Biochemist: What are the two proteins, and how does the starting design sit?

The target, a thioredoxin family protein from Pseudoramibacter alactolyticus: MGSLGRQLKRRQRQMGEKIDRPRPRLGTDRLVIKVVGERKDECREMVANARRAVAIAGLDAEVRCVAGRGQGAAHRIFQTPGMLIDGRRIVMGRTLSMDAMLKTLKALGYTDEK

The starting design, a 94-residue minibinder: SEIDRLADRLARAKERRDAVGFQRTFAELMREIDRQPVSDAQLARVGEIVGSSLRKPLLENARDDPAAQAQVLREARAVAADPDMPGRSAFDLQ

Modelled complex:
């Protein structure tokens, strides 16, 4: 039962990685939070904090790590680690706490508290 | 363009080891980059002036501030002590 489902999930993840190239956003697109660094290890704490904040907020969002040479500058992040929410630069050069991320999501209107 | 002018100023502040000027110019440059369309070449140039990490420029700009130097060195040692982290070339610790 689970073997076929796990194979399909792996294929879906691979296709999702191929489609994370820039494209116009529509109101039906899932929110993407990008954490940017030179190496994946540099992003580790911020990715963990972001995933926890998204889970606590009950928000349907993808947290994605973008690591590599030149990836910072290409995303307007000149101090790593950095974070973007829906393409908007939120911070660079420091890791945000989970509490700071929750406040940021609320301030940007991504939570149900209006 | 204003972004090119600010990038020139940023590079000069780095060359002169002007920590305050570098930090102020960088902040102004970030605001300008967020205010107007920016080409990939302009982003790459700014990245080259700053580097992939601000550690090296921060050490140069903090040479008269022992607390700031100690923080940058502490962060660099933490990276070097993690065997799963790829080493960063060109960041020299004193």

Structural biologist: Binder helices 2 and 3 gather around the target's loop residue Phe78, touching it through Phe26, Met30, Ile33, Leu43 and Val46. The first two also reach target Met92, while Ile33 and Leu43 lean on target Arg76. Binder Asp34 forms a salt bridge with target Arg89. Every structure here, and every gain, loss or tie, is a computational estimate, not a measurement.

Biochemist: What does Asp34→Asn in helix 2 do?

Structural biologist: It is predicted to be deleterious. No reliable pose emerges, but asparagine keeps the size and drops the charge, so losing the salt bridge to target Arg89 is a likely cause.

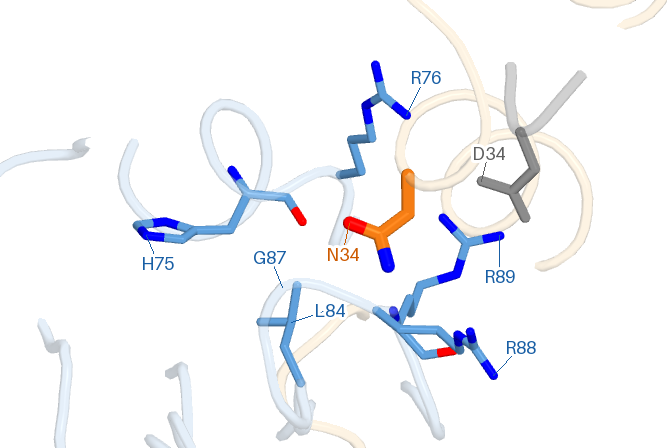
Asp34→Asn on the earlier pose near target Arg76 and Arg89, with the old side chain gray, the new one orange and target residues blue. Throughout, dashed lines are the polar contacts of just the one model drawn; the discussion ignores those that don't recur across predictions.

Biochemist: And Leu43→Tyr in helix 3?

Structural biologist: That is a large predicted loss, with no dependable placement. Leucine fits against target Arg76 and Phe78, where a rigid ring may lack room.

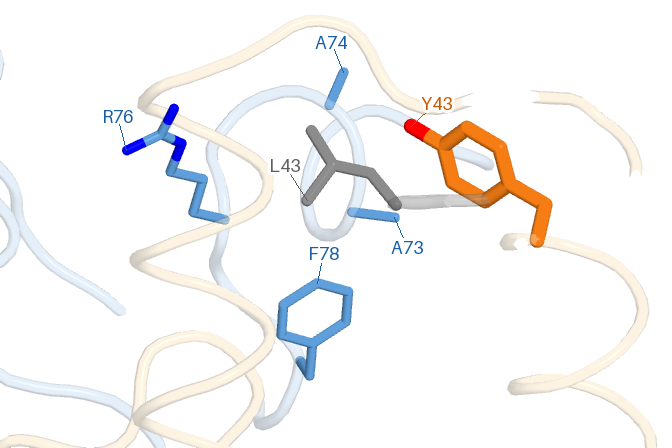
Leu43→Tyr on the earlier pose, beside target Arg76 and Phe78.

Biochemist: How about Leu43→Trp?

Structural biologist: It scores far below the starting design. The pose is again uncertain, consistent with bulk crowding that same spot.

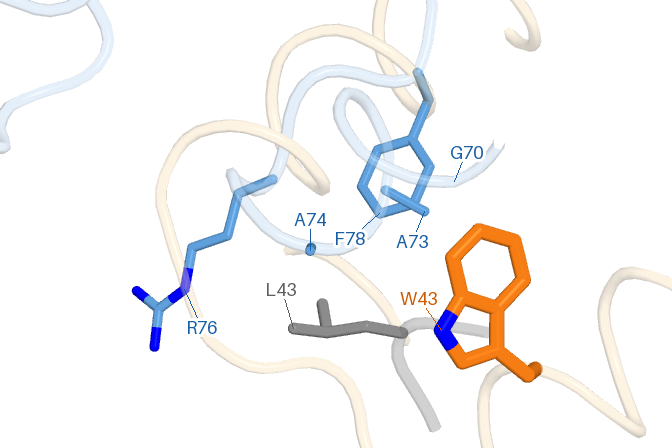
Leu43→Trp on the earlier pose, near target Ala73, Arg76 and Phe78.

Biochemist: What about Leu43→Ala?

Structural biologist: The modelled interaction gets weaker, though less drastically than with the rings. There is no trustworthy pose, but a methyl group probably cannot reach the surface leucine covers.

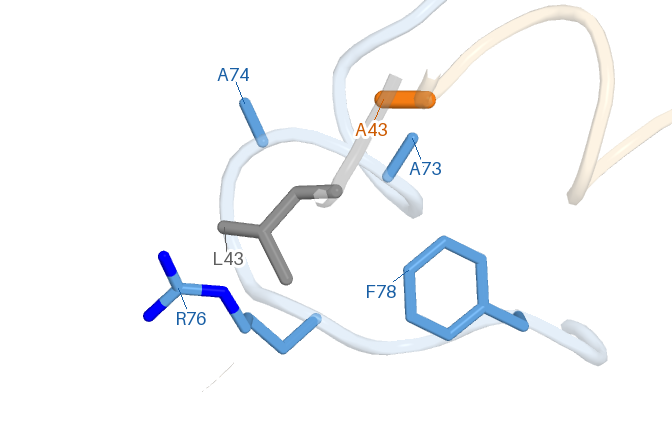
Leu43→Ala with target Arg76 and Phe78.

Biochemist: What happens with the loop substitutions Ser53→Asp/Arg63→Lys/Gly87→Asp?

Structural biologist: They are predicted to be beneficial, and the variant becomes the current lead. None of these positions had a steady target contact. Now the pose shifts, Asp53 grazes target Gln79 and Asp87 brushes target Arg94, while Lys63 stays clear. Added negative charge may suit this arginine-rich surface, but no substitution can be credited alone.

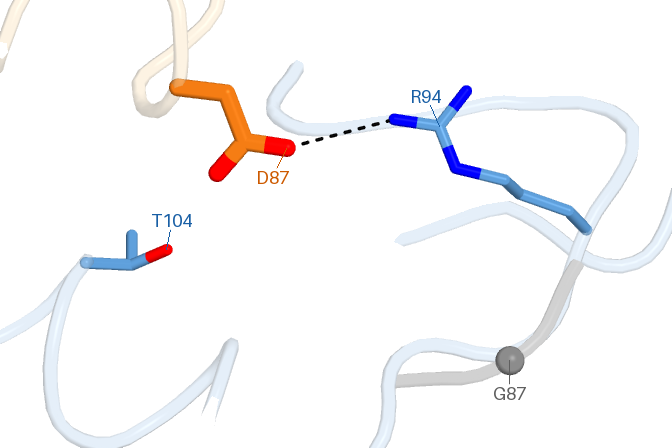
Gly87→Asp near target Arg94, with the old binder laid onto the new pose.

Biochemist: And Ile33→Arg/Asp82→Asn/Ala90→Val?

Structural biologist: The set is predicted to be very harmful, and its pose is unresolved. Loop residues Asp82 and Ala90 have no steady contacts in the current lead, whereas Ile33 in helix 2 touches target Arg76 and Phe78 and hydrogen-bonds to Arg76 through its backbone. A positive charge beside Arg76 is my main suspect.

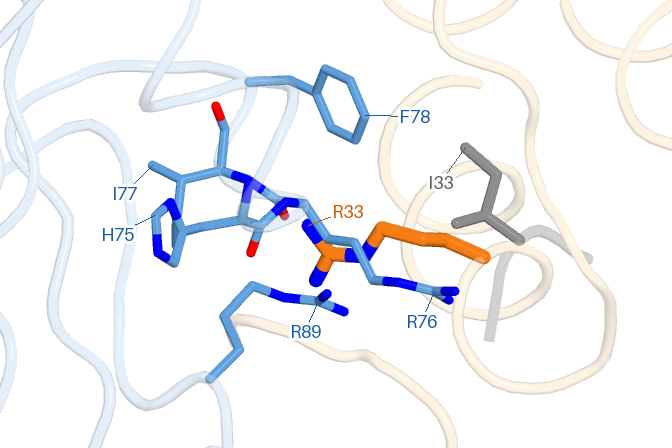
Ile33→Arg on the earlier pose, near target Arg76, Phe78 and Arg89.

Biochemist: How does Met30→Thr in helix 2 fare?

Structural biologist: It scores below the current lead. Methionine lies against target Phe78 and Met92; threonine only skims target Arg89, in a shifted pose. The shorter, more polar side chain seems unable to span that hydrophobic patch.

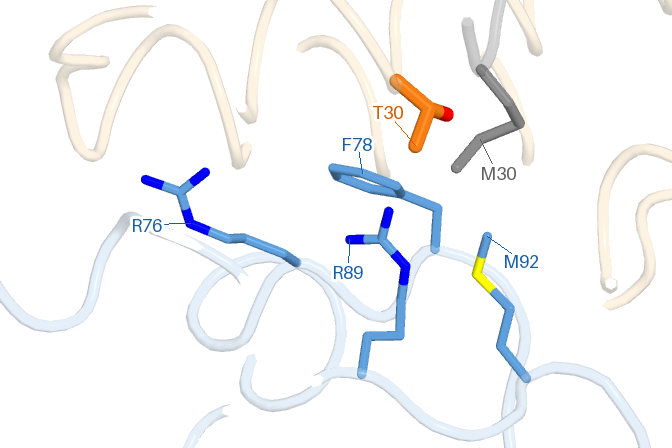
Met30→Thr with target Phe78, Arg89 and Met92.

Biochemist: What of Leu43→Met/Gly47→Lys, both in helix 3?

Structural biologist: The modelled interaction gets much weaker, with no convincing pose. In the current lead, Leu43 rests on target Arg76 and Gly47 just touches target Ala73 and Phe78. Lysine might not fit that gap, though methionine could share the blame.

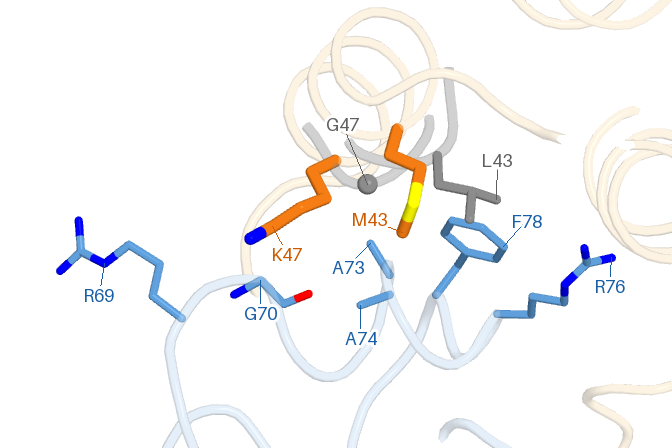
Leu43→Met/Gly47→Lys on the earlier pose, near target Ala73, Arg76 and Phe78.

Biochemist: And Gln23→Leu/Leu29→Phe in helix 2?

Structural biologist: The pair gives a large predicted gain and becomes the current lead. Neither original residue had a steady target contact, nor does Leu23, but Phe29 now meets target Phe78. As the pose shifts, binder Asp87 packs against target Arg89 and forms a salt bridge with it, binder Ala90 reaches target Met92, and binder Met30 leaves Phe78. Ring-to-ring packing plausibly helps, although its share is not isolated.

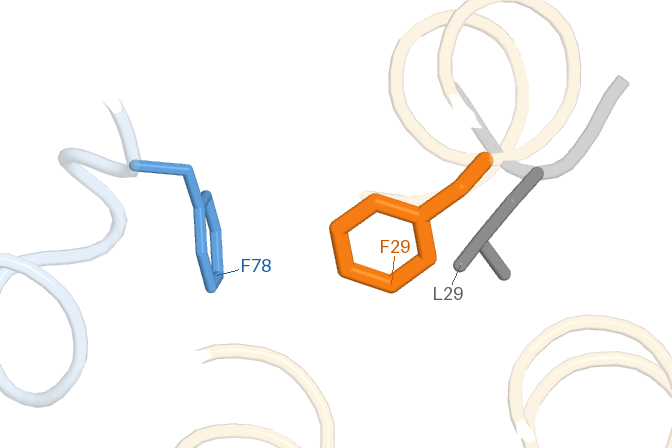
Leu29→Phe beside target Phe78, with the old binder laid onto the new pose.

Biochemist: What does Phe26→Leu/Leu43→Arg/Leu54→Phe do?

Structural biologist: It falls far below the current lead and cannot be placed reliably. All three are interface positions: Phe26 covers target Phe78 and Met92, Leu43 touches Arg76 and Phe78, and Leu54 in helix 4 rests on target Gln79 with a backbone hydrogen bond. Lost aromatic surface, charge repulsion or crowding could each contribute.

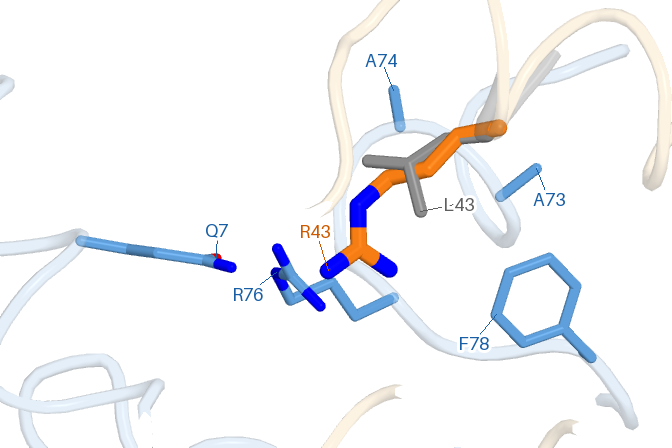
Leu43→Arg on the earlier pose, near target Arg76 and Phe78.

Biochemist: How about Leu43→Met/Gly51→Val/Leu54→Met?

Structural biologist: That is predicted to be strongly deleterious. Met43 keeps leucine's partners, and loop residue 51, which grazed target Phe78, now also brushes target Glu38. Met54, however, loses the hydrogen bond to Gln79 and hardly touches it. Binder Ile33 loses its packing on Arg76 and Phe78, though Met30 regains Phe78. The fit appears loosened at several points.

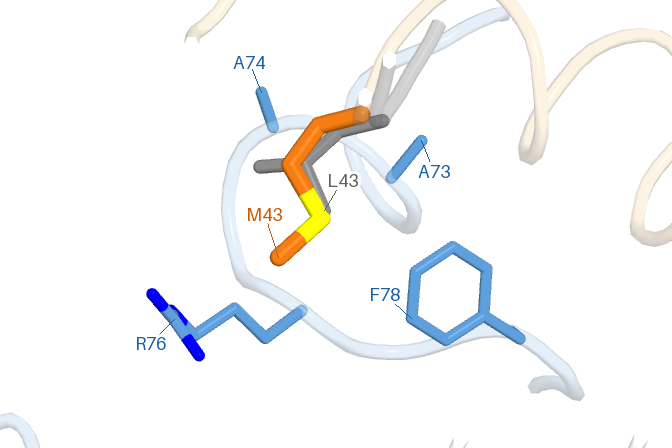
Leu43→Met with target Arg76 and Phe78.

Biochemist: And Leu43→Lys/Leu54→Gln?

Structural biologist: A large predicted loss follows. In a shifted pose, Lys43 keeps target Phe78 but trades Arg76 for Ala73, perhaps avoiding like charge. Gln54 retains only a glancing contact with Gln79. Binder Ile33 loses its hydrogen bond to Arg76, and binder Ser89 leaves target Arg94. Polar replacements seem poorly suited to at least one of these leucine sites.

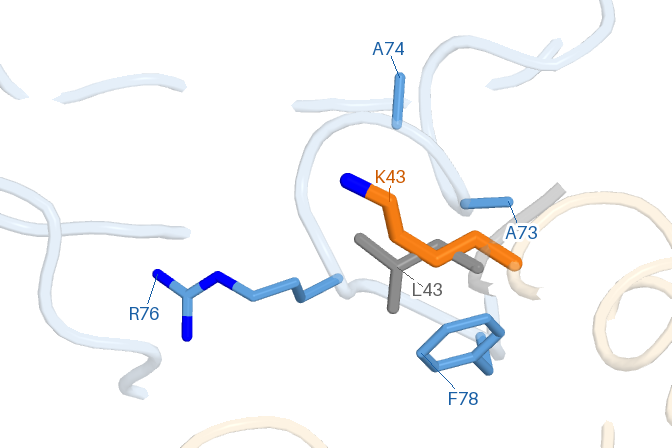
Leu43→Lys with target Ala73, Arg76 and Phe78.

Biochemist: What about Glu2→Arg in helix 1?

Structural biologist: It is predicted to be neutral, so the current lead stays. Neither side chain steadily contacts the target. A salt bridge appears between binder Glu48 and target Arg69, without evident benefit.

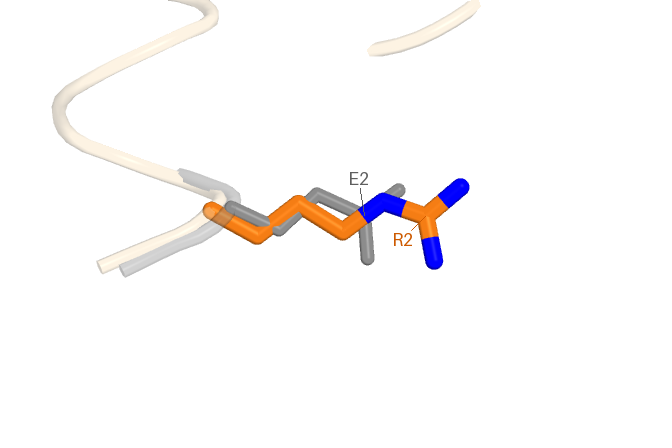
Glu2→Arg, with no target residue close enough to draw.

Biochemist: How does Asp34→Asn behave in this background?

Structural biologist: The modelled interaction again gets weaker. Aspartate here bridges to both target Arg76 and Arg89, while asparagine keeps just a hydrogen bond to Arg89. Binder Ile33 also loses Phe78 as Met30 regains it. Both comparisons suggest that the charge matters.

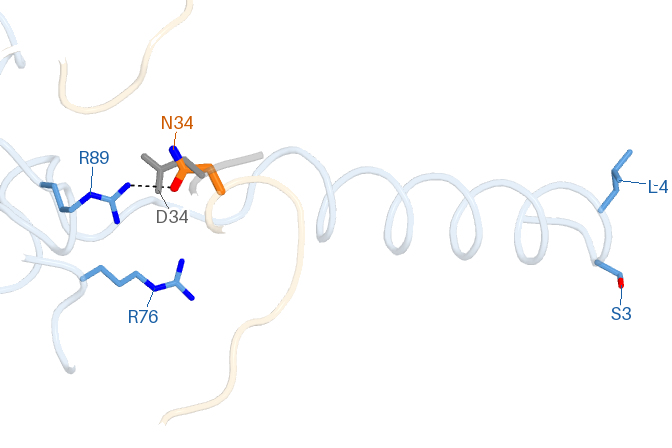
Asp34→Asn with target Arg76 and Arg89.

Biochemist: And Pro57→Leu in helix 4?

Structural biologist: It is predicted to be helpful, and is carried into the current lead. Neither residue steadily touches the target, so the effect looks indirect; removing proline may relax the helix. Binder Asp92 gains a salt bridge to target Arg94, binder Ser89 moves from Arg94 to target Val91, and Leu43 loses Phe78.

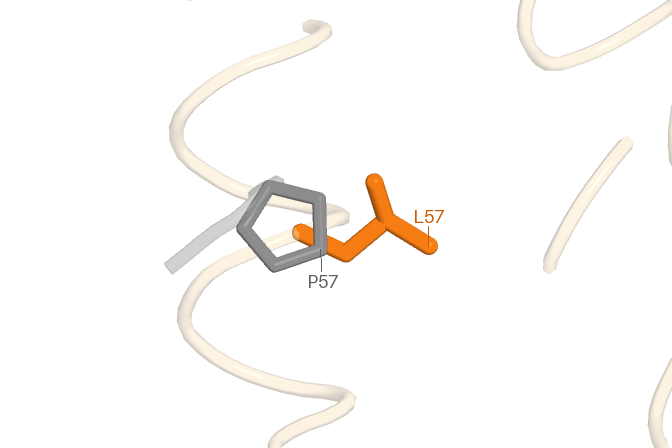
Pro57→Leu, with no target residue near enough to draw.

Biochemist: What do the loop substitutions Asp84→Glu/Ser89→Arg do?

Structural biologist: They score about level with the current lead, which is kept. Position 84 has no steady contact either way. Ser89 touches target Val91 and hydrogen-bonds to the backbone of target Met92; arginine instead bonds through its own backbone to target Arg94, bringing like charges close. Binder Ala90 takes over from Leu54 in hydrogen-bonding to Gln79, and Asp87 leaves Met92. These exchanges may cancel.

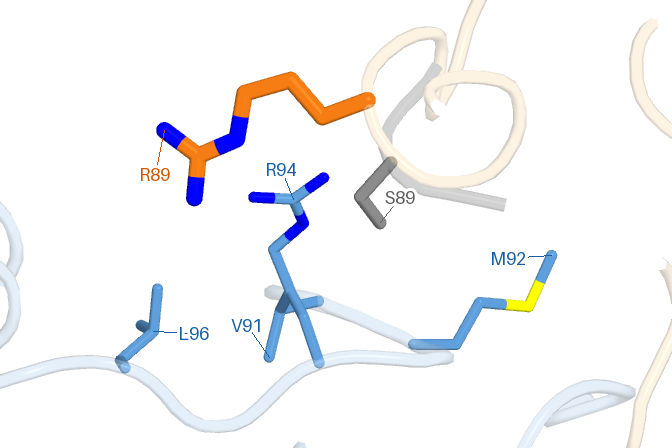
Ser89→Arg with target Val91, Met92 and Arg94.

Biochemist: And Ile33→Gln/Asp84→Ser/Asp92→Gln?

Structural biologist: Together they are predicted to be very harmful, and the binder sits differently. Gln33 abandons target Arg76 and Phe78 for target Arg23 and a hydrogen bond to the backbone of Ala74. Gln92, in a loop, loses the Arg94 salt bridge, while position 84 remains out of contact. Losing either the hydrophobic contact or the charge pair could be responsible.

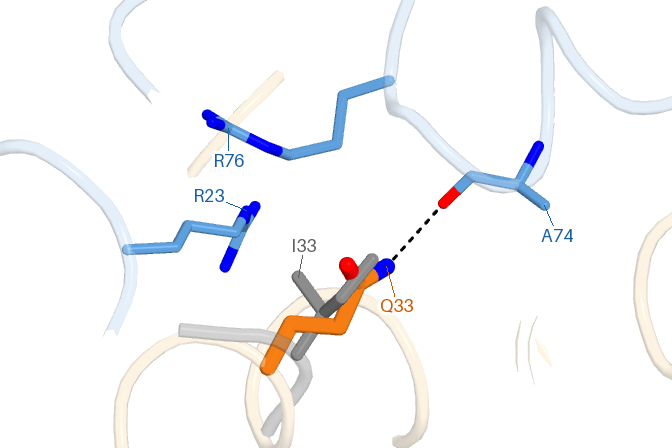
Ile33→Gln near target Arg23, Ala74 and Arg76, with the old binder laid onto the new pose.

Biochemist: Which design comes out best overall?

Structural biologist: The one carrying Gln23→Leu/Leu29→Phe/Ser53→Asp/Pro57→Leu/Arg63→Lys/Gly87→Asp. It scores far above the start, with a confidently modelled interface.

Its sequence: SEIDRLADRLARAKERRDAVGFLRTFAEFMREIDRQPVSDAQLARVGEIVGSDLRKLLLENAKDDPAAQAQVLREARAVAADPDMPDRSAFDLQ

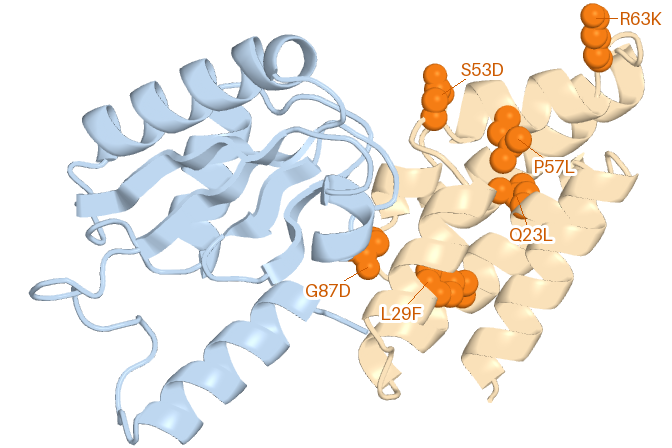
The final complex, with the target pale blue, the binder pale orange and side chains that differ from the start as orange spheres.

Biochemist: So what does this target want from a binder?

Structural biologist: The predictions favor a hydrophobic cup around target Phe78: aromatic rings at binder positions 26 and 29, with Met30, Ile33 and Val46. They favor leucine at 43, against target Arg76, and aspartates at 34 and 87 facing target Arg89 and at 92 facing Arg94. At the edges, binder Ser52 pairs backbones with target Thr80, Leu54 holds Gln79, and Ser89 and Ala90 meet Val91 and Met92. Leucine is preferred to proline at 57.

They disfavor neutralizing Asp34, threonine at 30, and large rings or alanine at 43. Polar or positive residues at 33 and 43, larger residues at Gly47 and Gly51, and replacements for Leu54 also look risky, though that evidence comes only from combined substitutions.